Nanobody design against an HPr domain-containing protein from Paenibacillaceae

Target sequence: MSGIGTKEIIDINRTASGFESSIVLHAGGRCIDVKSILGLTVTLVRDECYTLEIHGPDEVDAAVALLDAFAAAGLRVRMK

Starting nanobody, numbered sequentially along the chain: EVQLVESGGGLVQAGGSLRLSCVASGINANLNYAAWYRQPPGNERDWVATIGLITILYADSVKGRFTVSRDNAKNTLYLQMNSLEPEDTATYYCWDFIRKIWGQGTLVTVSS

Here is the predicted structure of the unmutated complex.
């Protein structure tokens, strides 16, 4: 019902895949690899707040790009 | 192809201010996802600040002293540097982190 569309999921996944850093989304107790399109399609709903965890050589640039991408999709996301 | 050219570097006394510019040129040039990095003499490149469409992040060492901004009409990214310290001495680089394009850098020297 309150899930996000295919375009938004593809945009988020494509954005994440352009960075070398590990990019993980925390949904309660679950960890989702944002570079996995299948993980994203079964997890994201607009009424939850998620936490991003990013580690790697380009982590700060990735953080800015991903926070923007999630916001554009109408998702509530914060950095860990 | 897009090119980034930094300018505004120079010699400034500690406590002073300086404003750097990065101009993007070329077909479909923009600075929607860009960053400032710096390389102190003899050291590795350090992150300074990153700006997206919505989000802006700063390194702890420059928070409150440096401000990044963008003028889309001029395809220009700015770094306003206040309360400069000798440790800020570095070559400052503009970085497009989506297109993976670096500028050539502009040297900032902060004297005591």

All structures and binding outcomes here were computed, and none was checked by experiment.

Round 1. Thr50Asn, in CDR2, was expected to enhance affinity over the starting design. Threonine had hydrogen-bonded to the target's Asp61 and packed against Asp61 and Val64. Asparagine gave up the packing on Asp61, kept the rest and added a hydrogen bond to the backbone of target Val60. The longer reach of its amide probably explained the gain, and this variant became the reference.

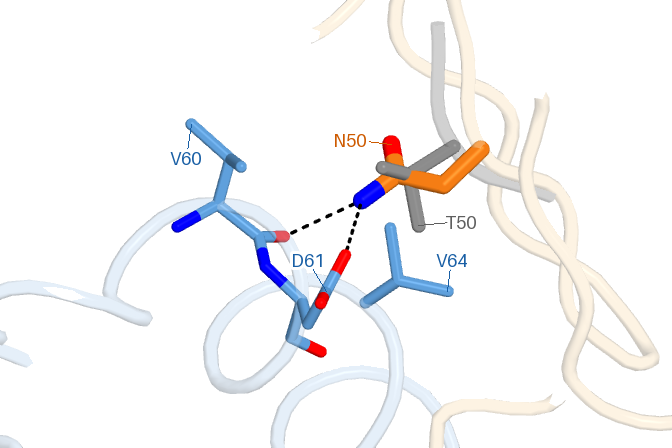
Thr50Asn beside target Val60, Asp61 and Val64, with the old side chain in gray, the new one in orange and target residues in blue. In every panel, a dashed line is a polar contact in that particular model; the text counts only contacts that most of the models share.

Round 2. With Phe97Tyr in CDR3, predicted binding was much weaker. Tyrosine kept the ring's contacts with target Phe19, Asp61 and Val64 and added Ala65, while binder Ile54 gained target Ala71. However, binder Tyr33 lost its packing on Ala65 and its hydrogen bond to Asp68, and Asn50 lost its bond to Val60. Accommodating the hydroxyl may have shifted the nanobody. Phe97 stayed.

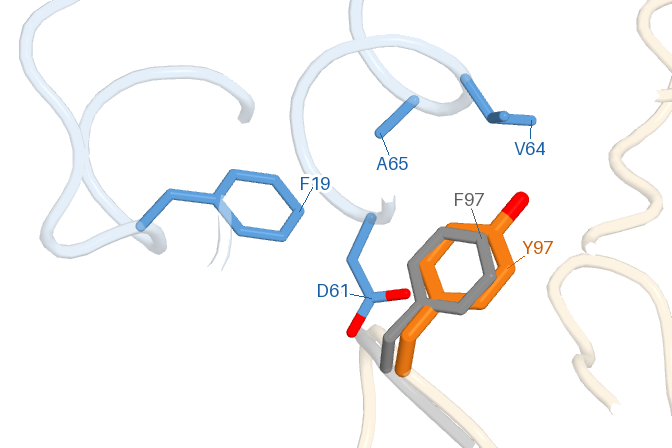
Phe97Tyr with target Phe19, Asp61, Val64 and Ala65.

Round 3. Ile54Val+Thr55Ile was predicted to diminish binding. Val54 kept the backbone hydrogen bond to target Asp68 but no longer packed against it. Ile55 still lay against target Val64 and Leu67, yet lost threonine's backbone and side-chain bonds to Asp68, and binder Tyr33 also let go of that aspartate. Poorer hydrogen bonding around the carboxylate was a plausible cause, though neither CDR2 mutation could be blamed individually. Both were dropped.

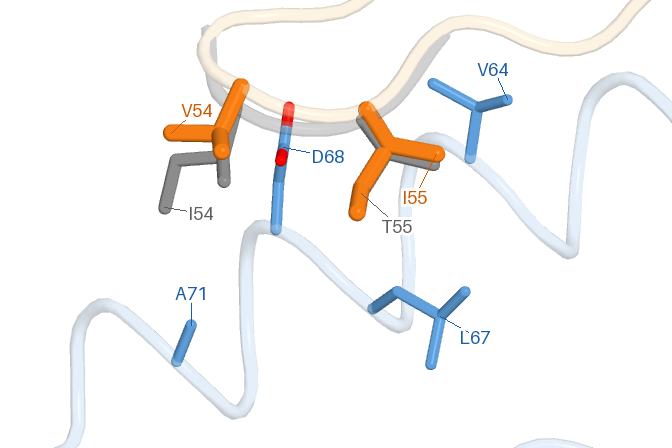
Ile54Val+Thr55Ile with target Val64, Leu67, Asp68 and Ala71.

Round 4. Ile51Val was expected to reduce affinity and was not kept. Both side chains only grazed target Val64, so the effect was probably indirect. The neighboring binder residue, Asn50, traded its hydrogen bond to the Val60 backbone for simple packing, undoing the contact gained in round 1.

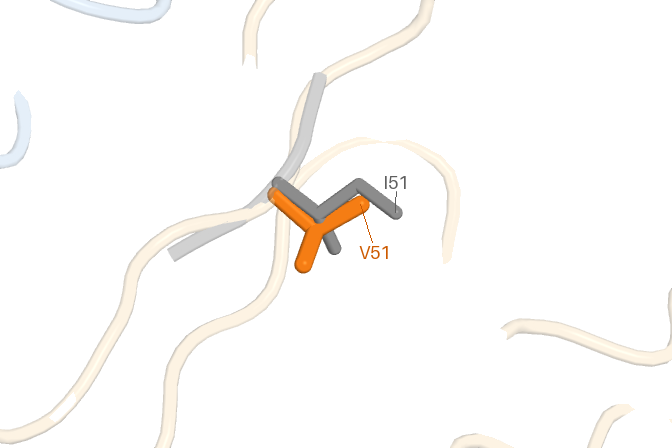
Ile51Val, with no target residue near enough to be drawn.

Round 5. Predicted binding was weaker for Asn50Ala+Phe97Pro. Alanine, unable to hydrogen-bond through its side chain, lost the links to target Val60 and Asp61 and only brushed the surface. Proline retained contact with Asp61 but lacked phenylalanine's reach to target Phe19 and Val64. New packing of binder Tyr33 on Val64 apparently did not compensate for the pair, and the reference stood.

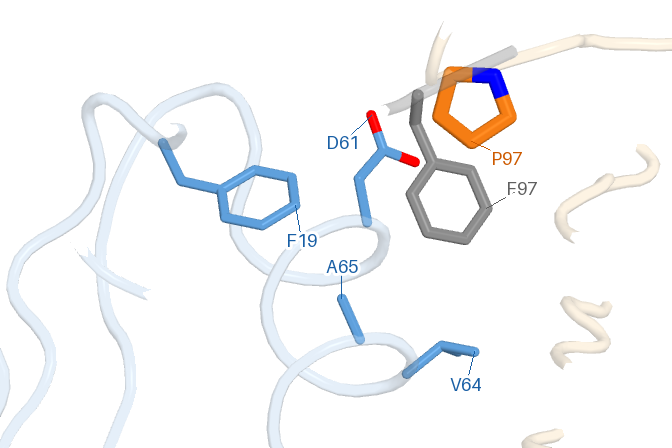
Phe97Pro with target Phe19, Asp61, Val64 and Ala65.

Round 6. Gly52His+Trp95Pro was predicted to diminish binding sharply and was discarded. The variant could not be placed reliably on the target, leaving its contacts unknown. Gly52 had sat at the edge of contact with target Val64 and Asp68, where a ring might not fit. Trp95 had donated a hydrogen bond to target Asp61, which proline cannot do. Either change could have been responsible.

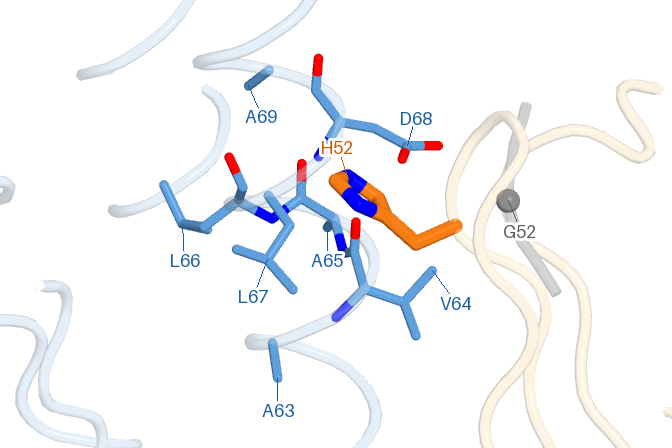
Gly52His, laid onto the earlier design's pose, with target residues Ala63 through Ala69, including Val64 and Asp68.

Round 7. Thr55Tyr left predicted binding about the same. Tyrosine lost threonine's side-chain hydrogen bond to target Asp68 and its packing on Val64, but kept the backbone bond and lay against Leu67 and Asp68. The threonine hydroxyl thus seemed replaceable, perhaps provided that the backbone bond survived, as it had not in round 3. Thr55 was retained.

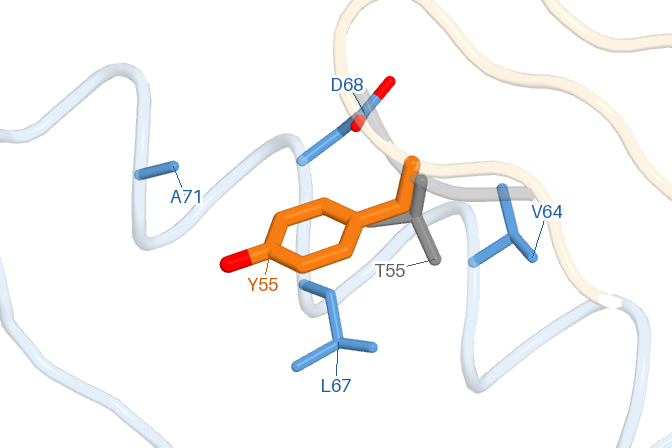
Thr55Tyr with target Val64, Leu67, Asp68 and Ala71.

Round 8. Tyr33Trp+Asn50His was predicted to boost binding. In CDR1, tryptophan kept a hydrogen bond to target Asp68 but lost tyrosine's packing on Ala65 and Asp68; binder Ile54 also stopped packing on Asp68. His50 gave up the bond to the Val60 backbone, preserved the one to Asp61 and spread across target Val60, Asp61 and Val64. An imidazole can donate to a carboxylate while covering nonpolar surface, which may have helped, although this round did not separate the mutations. Both entered the new reference.

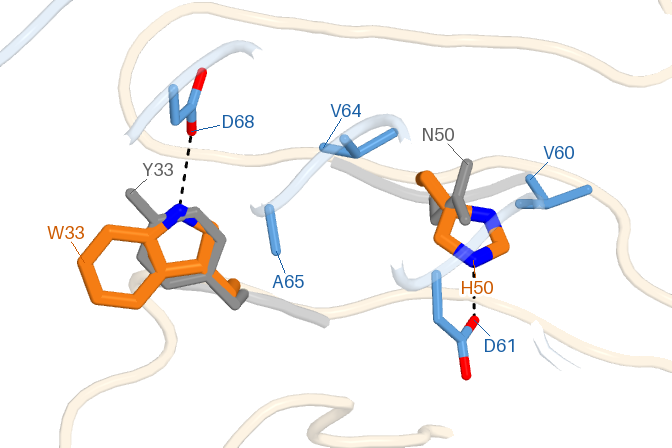
Tyr33Trp+Asn50His with target Val60, Asp61, Val64, Ala65 and Asp68.

Round 9. Ile54Val+Leu57Asp was expected to reduce affinity greatly, and no dependable binding pose emerged. Ile54 had bonded to target Asp68 through its backbone, as valine had managed in round 3. Leu57 had packed against target Val64, so aspartate put a charge at a hydrophobic contact on an already acidic helix. That made it the likelier culprit, without proving it. Neither mutation was kept.

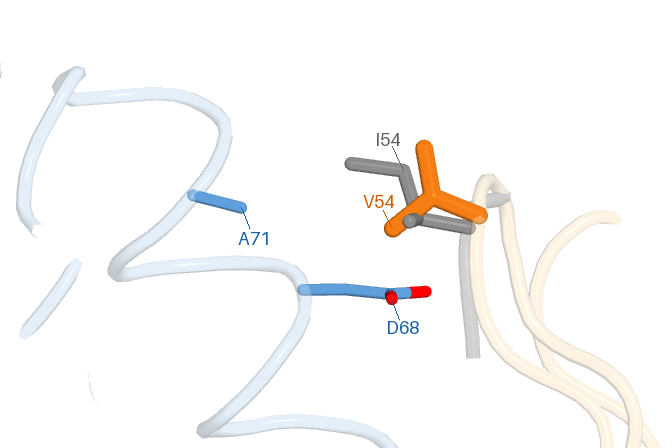
Ile54Val, laid onto the earlier design's pose, with target Asp68 and Ala71.

Round 10. Leu53His made no appreciable difference to predicted binding. Both residues hydrogen-bonded to target Asp68 through the CDR2 backbone, which probably explained why the side chain mattered so little. The reference kept Leu53.

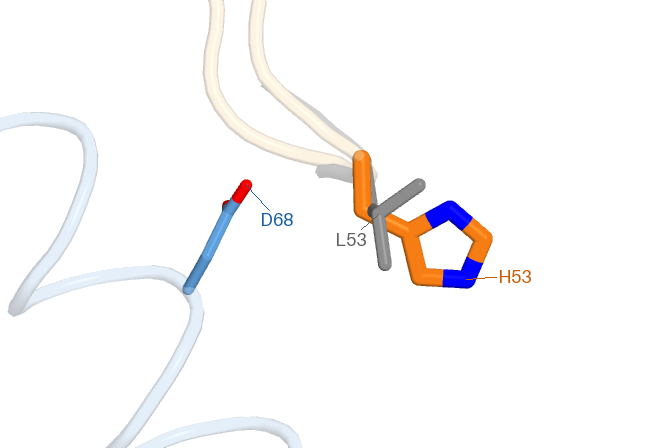
Leu53His with target Asp68.

Round 11. Affinity was expected to stay roughly level with Ile51Phe. Isoleucine had scarcely reached target Val64, and phenylalanine made no persistent target contact. Binder Phe97 lost its packing on target Phe19 without evident cost. The contacts did not explain why a larger residue was tolerated here when valine had not been, and Ile51 remained.

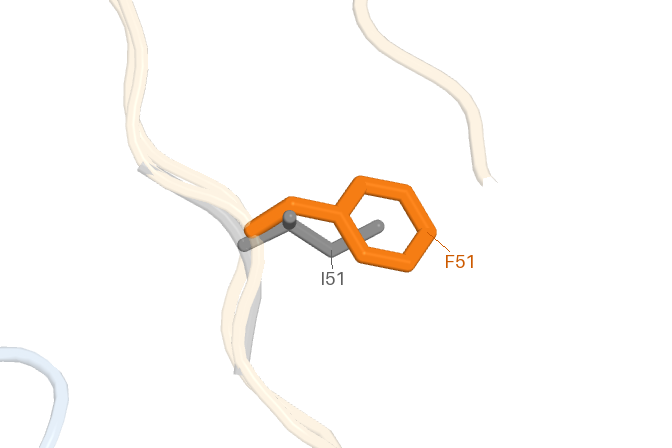
Ile51Phe, with no target residue within drawing range.

Round 12. For Gly52Leu+Ile98Val, predicted binding was far weaker, and the complex could not be modelled with confidence. Leucine added bulk where glycine had lain near target Val64 and Asp68, while valine shortened a CDR3 side chain that had packed against target Phe19. Crowding at position 52 would fit round 6 as well, but both rounds included a second mutation. The pair was rejected.

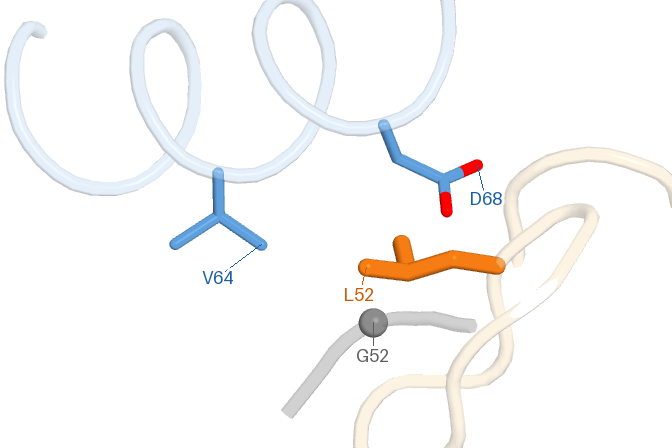
Gly52Leu with target Val64 and Asp68.

Round 13. Leu57Lys was predicted to diminish binding severely, leaving no trustworthy pose. This single mutation replaced the leucine resting on target Val64 with a flexible, charged side chain. Although a positive charge might have seemed suited to the acidic helix, this result and round 9 suggested that the position needed nonpolar packing more than a charge of either sign. Leu57 stayed.

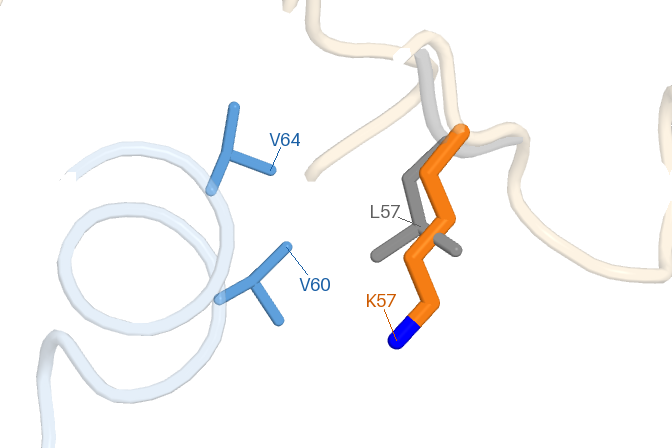
Leu57Lys, laid onto the earlier design's pose, with target Val60 and Val64.

Round 14. Gly52Tyr+Lys100Tyr was expected to reduce affinity substantially and was set aside. Again, no reliable complex was obtained. Tyr100 removed the CDR3 lysine that had hydrogen-bonded to the backbone of target Gly18, and Tyr52 placed another large side chain near target Val64 and Asp68. The recurring pattern implicated position 52, while the importance of Lys100 stayed unresolved.

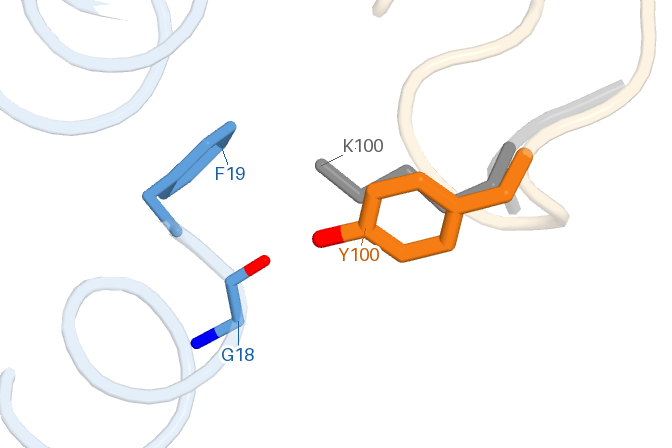
Lys100Tyr, laid onto the earlier design's pose, with target Gly18 and Phe19.

Round 15. His50Thr, which restored the starting residue, made predicted binding much weaker. Threonine still hydrogen-bonded to target Asp61 and packed against Asp61 and Val64, but did not reach Val60. Binder Ile54 regained its packing on target Asp68, to no apparent benefit. With Trp33 held constant, this showed that histidine mattered in its own right and, like round 1, pointed to the value of engaging Val60. His50 was kept.

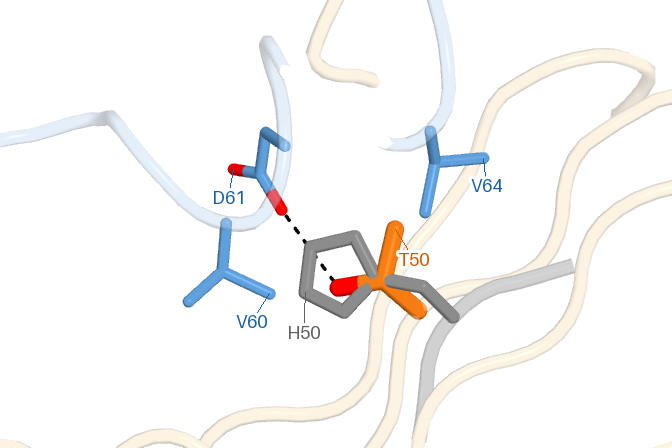
His50Thr with target Val60, Asp61 and Val64.

Round 16. Leu57Val+Phe97Thr was predicted to diminish binding heavily, and its pose was too uncertain to interpret. Leu57 had covered target Val64, and Phe97 had spanned target Phe19, Asp61, Val64 and Ala65 in the reference. Both replacements were shorter and probably left hydrophobic surface uncovered, though their separate effects were unknown. The reference was unchanged.

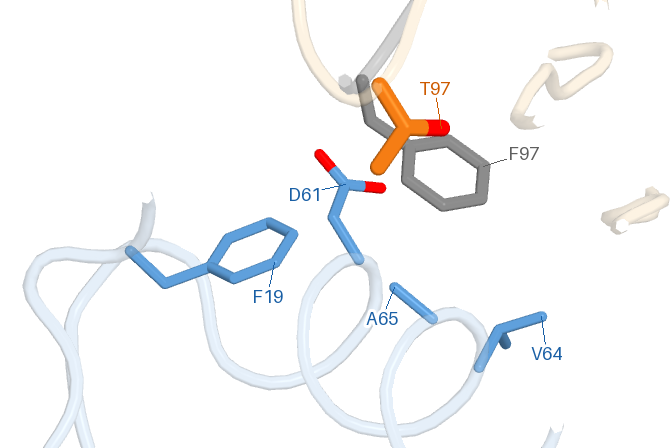
Phe97Thr with target Phe19, Asp61, Val64 and Ala65.

The best design overall came from round 8 and differed from the start by Tyr33Trp+Thr50His. Its predicted binding was far stronger than that of the starting nanobody, and its interface was modelled with confidence.

Final sequence: EVQLVESGGGLVQAGGSLRLSCVASGINANLNWAAWYRQPPGNERDWVAHIGLITILYADSVKGRFTVSRDNAKNTLYLQMNSLEPEDTATYYCWDFIRKIWGQGTLVTVSS

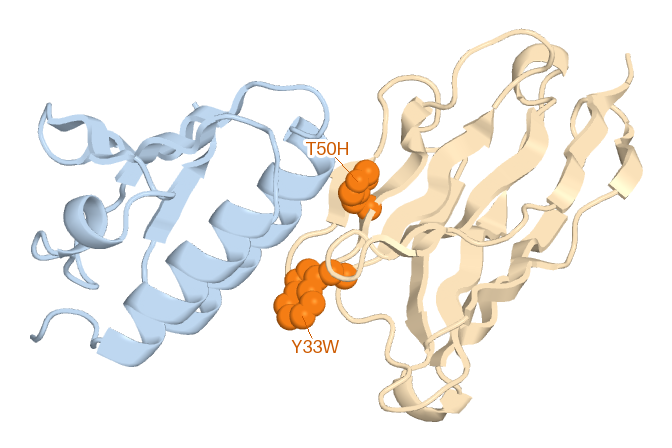
The final complex, with the target in pale blue, the nanobody in pale orange and the side chains that differ from the start as orange spheres.

The predictions favored a binder that supplied hydrogen bonds to two aspartates on one target helix and covered the nonpolar surface around them. Target Asp61 was held by binder His50, Trp95 and framework Tyr37, and target Asp68 by Trp33, the Thr55 hydroxyl and the backbone of residues 53 to 55. Framework Trp47 and His50 covered target Val60, while His50, Thr55, Leu57 and Phe97 met Val64. Beside the helix, binder Phe97 and Ile98 packed against target Phe19, and Lys100 bonded to the Gly18 backbone.

The clearest predicted preferences were for a hydrogen-bond donor at binder position 50 able to reach both Asp61 and Val60, leucine at 57 and phenylalanine at 97. Glycine at 52 was the safest choice, although every replacement came with another mutation. Phe51, His53 and Tyr55 were tolerated without predicted gain, and Trp33 was never isolated from its partner mutation. The predictions argued against bulk at 52, charge at 57, valine at 51, a hydroxyl on the ring at 97 or a small residue there, and changes that loosened the CDR2 backbone's hold on target Asp68.